# Tuning a minibinder against bacterial DNA-binding protein HU

Target sequence (HU): MNKKELIEKIASKAGLKKSEAERALAAFEEAVIEALKAGDKVTLVGFGTFSVSERKERKGRNPQTGEEIIIPATKTPKFSAGKLLKDSVK

Starting binder sequence (90 residues): HEEDAKLSRGEKEALAKRLEVELEFYVNEQLYSEDEREIAAEYLMMYGNNPMFAAERAMYEADYAYYERRIEHAQDMQMELQRRIDALRA

The site ran along HU's strands and adjoining loops to a helix carrying Lys83, Leu84 and Lys86. It was rich in lysine and arginine, and the binder faced it mainly with its second and third helices. All structures and binding effects here were computed, and only experiments could confirm them.

## 1. Glu24Asp

The first mutant shortened Glu24 in binder helix 2, which formed a salt bridge with HU Lys41. Predicted binding was essentially unchanged, and the starting design stayed. Aspartate made the same bridge, suggesting that either acid could reach the lysine.

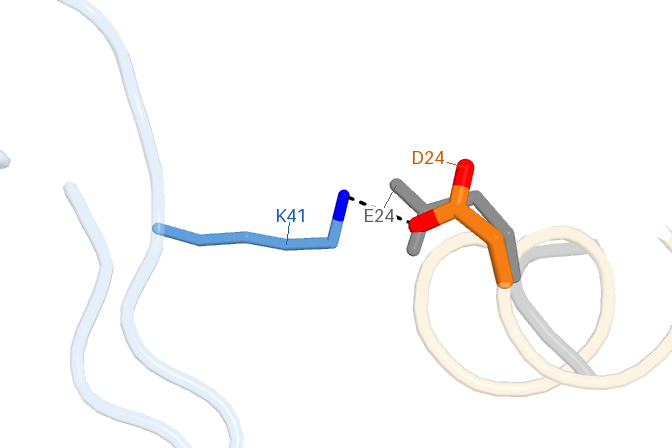
Glu24Asp beside HU Lys41, with the old side chain gray, the new one orange and target residues blue. Each close-up shows one of several predicted models, with close polar atoms joined by dashes; the discussion ignores those that don't recur across predictions.

## 2. Val27Gln and Leu31Trp

In binder helix 2, Val27 lay against HU Lys41 and Thr43, and Leu31 against HU Lys41, Thr49 and Ser51. Together the substitutions were predicted to destabilize the complex severely. No reliable binding pose emerged, so one can only infer that a polar glutamine, a bulky tryptophan or both fitted this surface poorly.

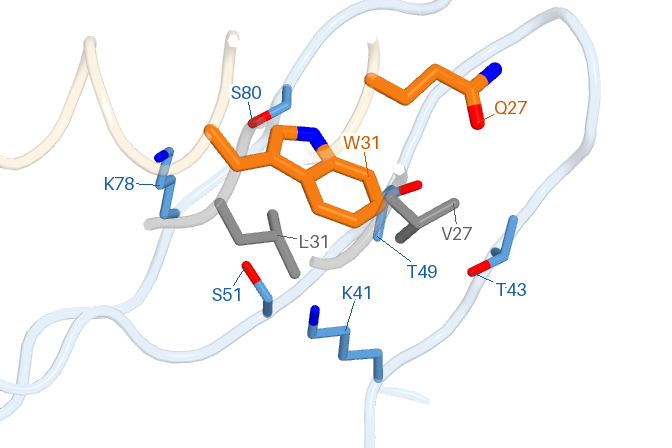
Val27Gln and Leu31Trp with HU Lys41, Thr43, Thr49 and Ser51.

## 3. Tyr47Trp and Glu56Ile

Both binder residues engaged HU Arg61: Tyr47 in helix 2 rested against it and hydrogen-bonded to its backbone, while Glu56 in helix 3 paired with its charge. The mutant was predicted to bind more weakly. Tryptophan touched HU Pro63 instead, and isoleucine found no lasting partner. Releasing the arginine probably hurt, though neither substitution can be blamed alone.

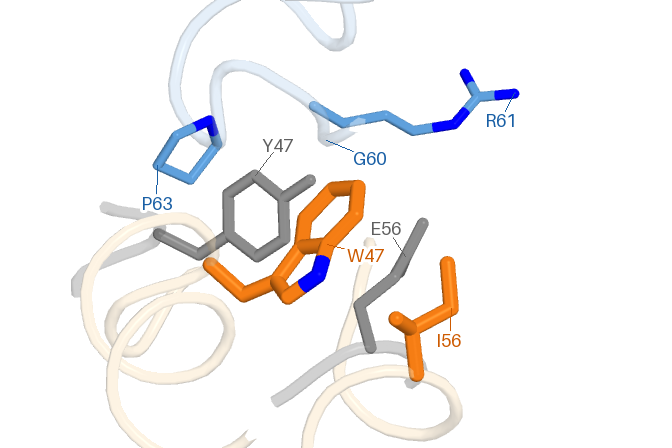
Tyr47Trp and Glu56Ile with HU Gly60, Arg61 and Pro63.

## 4. Val27Glu and Met46Gln

Two hydrophobic residues in binder helix 2 became polar: Val27, which touched HU Lys41 and Thr43, and Met46, which touched HU Pro63 and Ile71. Predicted binding was sharply reduced, and the binder could not be placed with confidence. The nearby lysine might have seemed a good partner for glutamate, but lost hydrophobic contact plausibly outweighed any attraction.

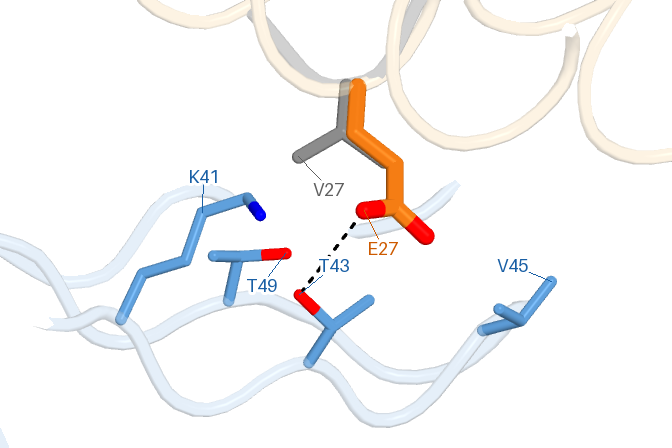
Val27Glu with HU Lys41, Thr43, Val45 and Thr49.

## 5. Gln75Asp

Gln75 in binder helix 3 hydrogen-bonded to the backbone of HU Ala81. Aspartate there was predicted to stabilize the complex, and this mutant became the best design so far. The new residue sat against HU Lys83 and formed a salt bridge with HU Lys86, while binder Met79 gained contact with HU Gly46. A negative charge beside this basic helix was apparently worth more than the old hydrogen bond.

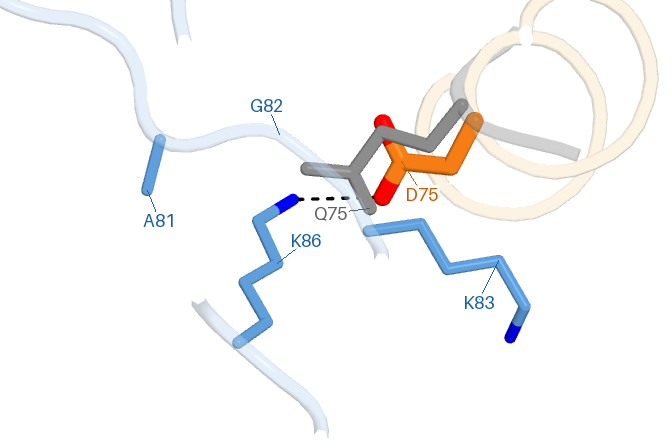
Gln75Asp with HU Ala81, Gly82, Lys83 and Lys86.

## 6. Val27Leu and Asp76Glu

With Asp75 carried forward, two binder side chains were lengthened: Val27, beside HU Lys41 and Thr43, and helix 3's Asp76, salt-bridged to HU Lys83. The result was inferior by the score. Leucine touched HU Thr43 and Thr49, while glutamate lost the bridge. Binder Leu23 and Asn28 also let go of HU Val45 and Lys41, respectively, so the extra length may have disturbed a close fit.

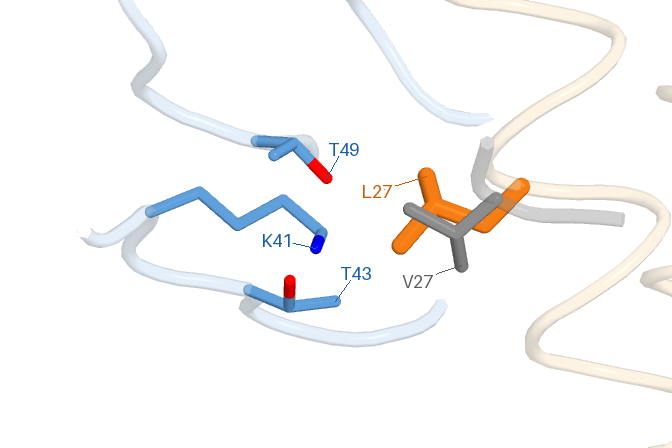
Val27Leu with HU Lys41, Thr43 and Thr49.

## 7. Gln30Tyr and Phe53Met

Gln30 in binder helix 2 hydrogen-bonded to the backbone of HU Ala81, and Phe53 in a binder loop leaned on HU Arg61 and Pro63. Predicted binding stayed about level, and neither substitution was kept. Tyrosine preserved the backbone bond, touched HU Ser80 and hydrogen-bonded to HU Lys86, whereas methionine lost the proline. A gain and a loss may have cancelled.

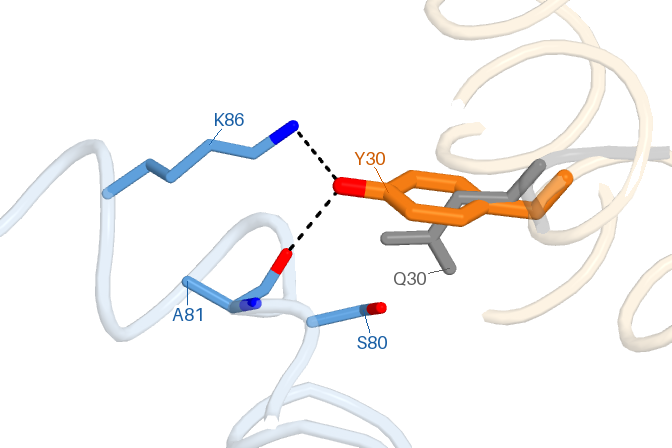
Gln30Tyr with HU Ser80, Ala81 and Lys86.

## 8. Glu42Lys and Phe53Leu

Glu42 in binder helix 2 formed salt bridges with HU Arg55 and Arg58, while binder Phe53 contacted HU Arg61 and Pro63. This pair of substitutions was predicted to destabilize the complex. Lysine put a positive charge near HU Arg55, and leucine only grazed HU Pro63. Repulsion and poorer packing were both plausible causes, even though binder Asp35 and Glu38 picked up bridges to HU Arg55.

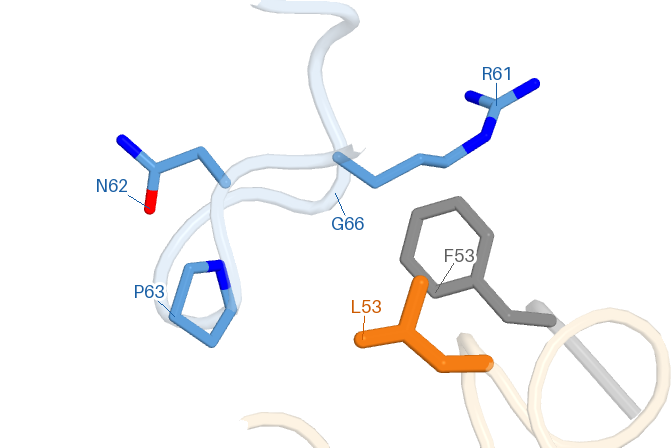
Phe53Leu with HU Arg61, Asn62, Pro63 and Gly66.

## 9. Gln82Phe and Asp86Glu

In binder helix 3, Gln82 touched HU Val45, and Asp86 had no consistent target partner. The mutant was comparable by the score and was not retained. Phenylalanine touched the same valine and glutamate remained unengaged, so the larger side chains seemed to add little.

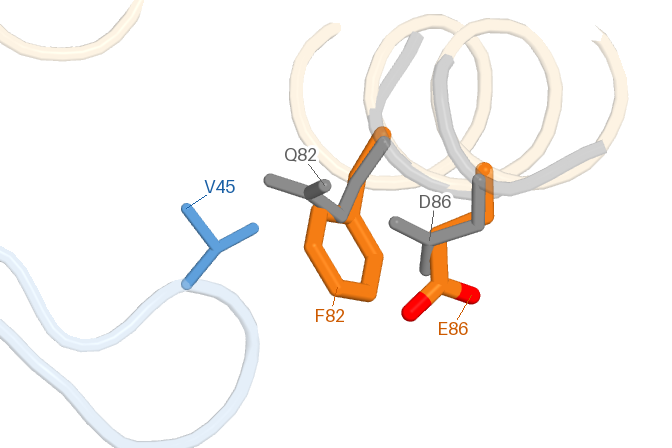
Gln82Phe and Asp86Glu with HU Val45.

## 10. Met79Arg

Met79 in binder helix 3 nestled among HU Gly46, Lys83 and Leu84. With arginine there, the design was predicted to bind far more weakly. Arginine touched only HU Lys83, and binder Asp76 lost its salt bridge to that lysine. The substitution probably both removed hydrophobic packing and brought positive charge into an already basic patch.

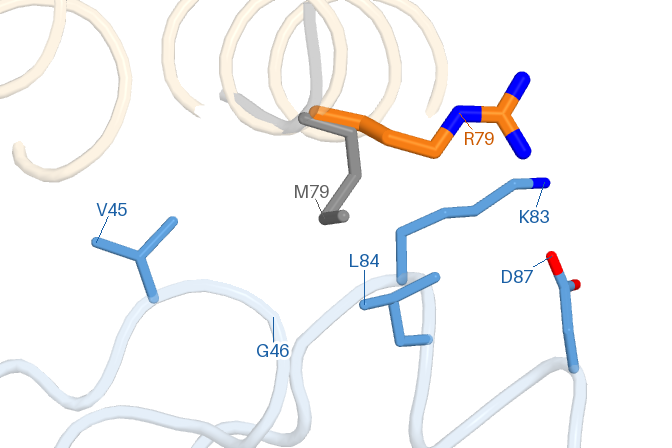
Met79Arg with HU Val45, Gly46, Lys83, Leu84 and Asp87.

## 11. Gln30Phe and Glu34Asp

These positions lay a turn apart in binder helix 2. Gln30 bonded to the backbone of HU Ala81, while Glu34 salt-bridged to HU Lys78 and hydrogen-bonded to HU Ser80. Predicted binding was improved, and both substitutions joined Asp75 in the best design so far.

Phenylalanine lay against HU Ser80, and aspartate kept the glutamate's interactions. Elsewhere, binder Glu38 gained salt bridges to HU Arg55 and Lys78, and binder Phe53 reached HU Gly66. The ring and the shorter acid may have seated the helix better, but this mutant did not separate their contributions.

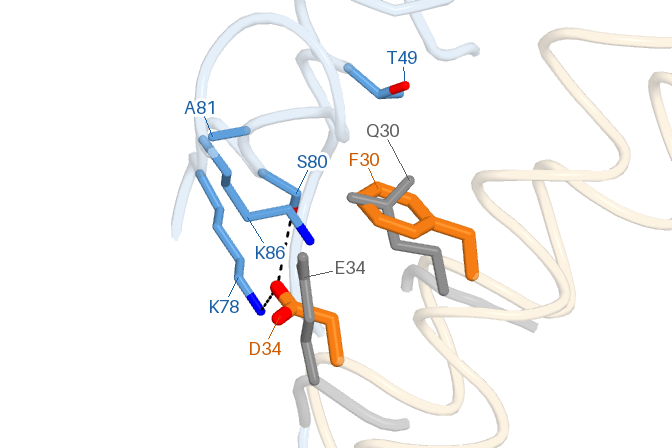
Gln30Phe and Glu34Asp with HU Thr49, Lys78, Ser80, Ala81 and Lys86.

## 12. Ile39Tyr and Tyr43Glu

In helix 2 of the updated binder, Ile39 rested against HU Arg55 and Arg58. Binder Tyr43 touched HU Lys59 and Ile71 and hydrogen-bonded to that lysine's backbone. The mutant was far inferior by the score.

The new tyrosine touched only HU Arg58, and glutamate traded the old contacts for a salt bridge to the same arginine. Binder Tyr47 also lost its hold on HU Arg61. An added charge pair apparently could not replace the packing and backbone bonds.

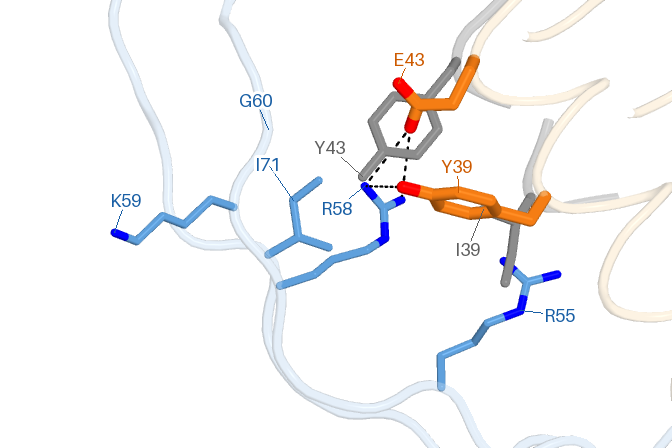
Ile39Tyr and Tyr43Glu with HU Arg55, Arg58, Lys59 and Ile71.

## 13. Asn49Lys

Asn49 sat in a binder loop without persistent contact with HU. Lysine left predicted binding practically unchanged and was not adopted. It made no lasting contact either, which probably explains why a positive charge was tolerated here.

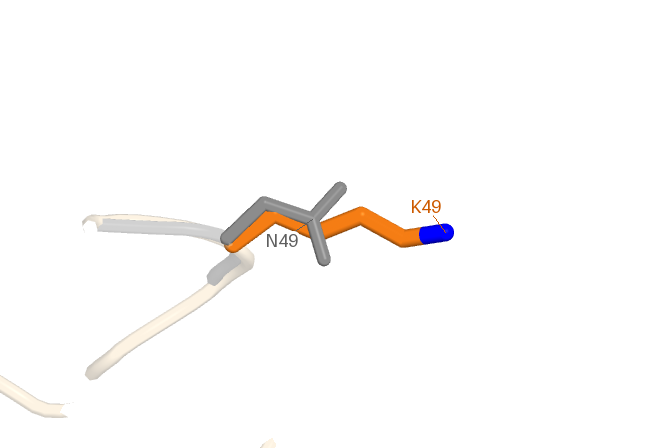
Asn49Lys, with no HU residue near enough to be drawn.

## 14. Phe30Thr

This substitution replaced the binder ring lying against HU Ser80 with a small polar side chain. Predicted binding was reduced, so Phe30 stayed. Threonine did not engage the target steadily, binder Asp34 lost its hydrogen bond to HU Ser80, and binder Glu38 lost its bridge to HU Lys78. The ring therefore seemed to support neighbouring interactions as well as its own.

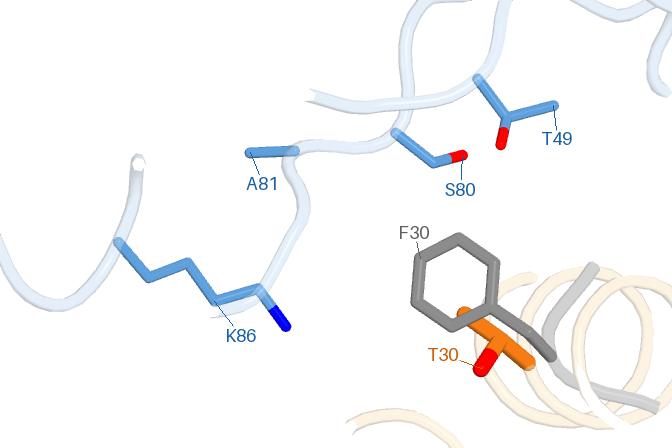
Phe30Thr with HU Thr49, Ser80, Ala81 and Lys86.

## 15. Ala5Glu and Met79Leu

Ala5 in binder helix 1 had no regular target contact, while binder Met79 touched HU Gly46, Lys83 and Leu84. The mutant was predicted to bind about as tightly as the best design so far and was not kept. Glutamate stayed unengaged, and leucine retained HU Lys83 and Leu84. Set beside Met79Arg, this suggested that hydrophobic character mattered more than methionine's exact shape.

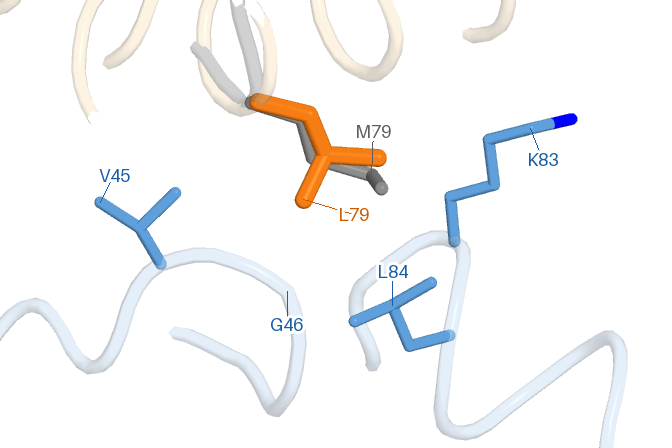
Met79Leu with HU Val45, Gly46, Lys83 and Leu84.

## 16. Asn28Thr

Asn28 in binder helix 2 hydrogen-bonded to HU Lys41. Threonine was predicted neither to stabilize nor to destabilize the complex appreciably, and asparagine stayed. The new side chain merely brushed the lysine. The bond may have been dispensable because binder Glu24 still paired with that residue.

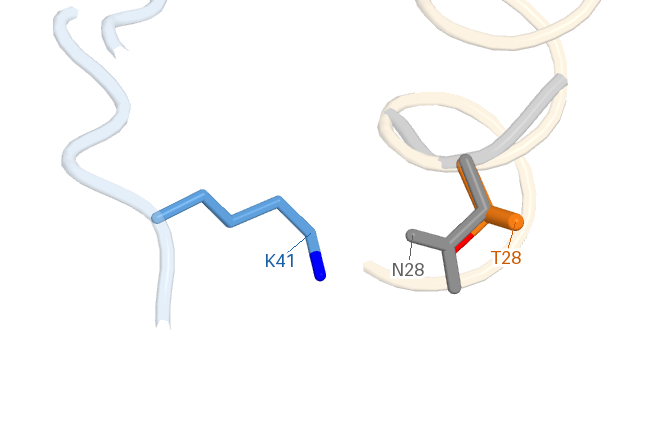
Asn28Thr with HU Lys41.

## The final design and what HU wants from a binder

The overall best was mutant 11, carrying Gln30Phe, Glu34Asp and Gln75Asp. It was predicted to bind far more tightly than the starting design, with a confidently modelled interface.

Final binder sequence: HEEDAKLSRGEKEALAKRLEVELEFYVNEFLYSDDEREIAAEYLMMYGNNPMFAAERAMYEADYAYYERRIEHADDMQMELQRRIDALRA

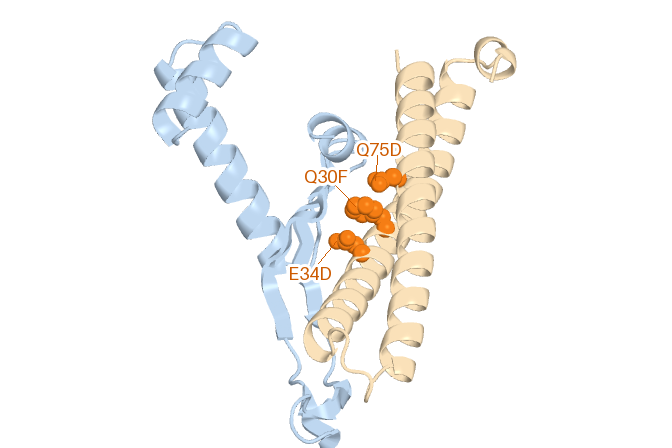
The whole final complex, with HU pale blue, the binder pale orange and the Gln30Phe, Glu34Asp and Gln75Asp side chains as orange spheres.

The predictions favored acidic binder residues within reach of HU's lysines and arginines. Asp75, beside HU Lys83 and Lys86, was the clearest case because it was tested alone. Binder Glu24, Asp34, Asp35, Glu38, Glu42, Glu56 and Asp76 extended that pattern across the site.

They also favored keeping the packing between those charges. On the binder, this meant phenylalanine over threonine at position 30, and methionine or leucine at 79. Paired substitutions gave less direct support for compact aliphatic residues at 27, 31 and 39, and for the tyrosines at 43 and 47 that bonded to HU's backbone.

The predictions argued against positive charge at binder positions facing basic residues, as at 79 and probably 42, and against enlarging side chains around 27 and 31. Even on this basic target, mutants that gave up hydrophobic or aromatic contacts while adding an acid were predicted to bind much more weakly.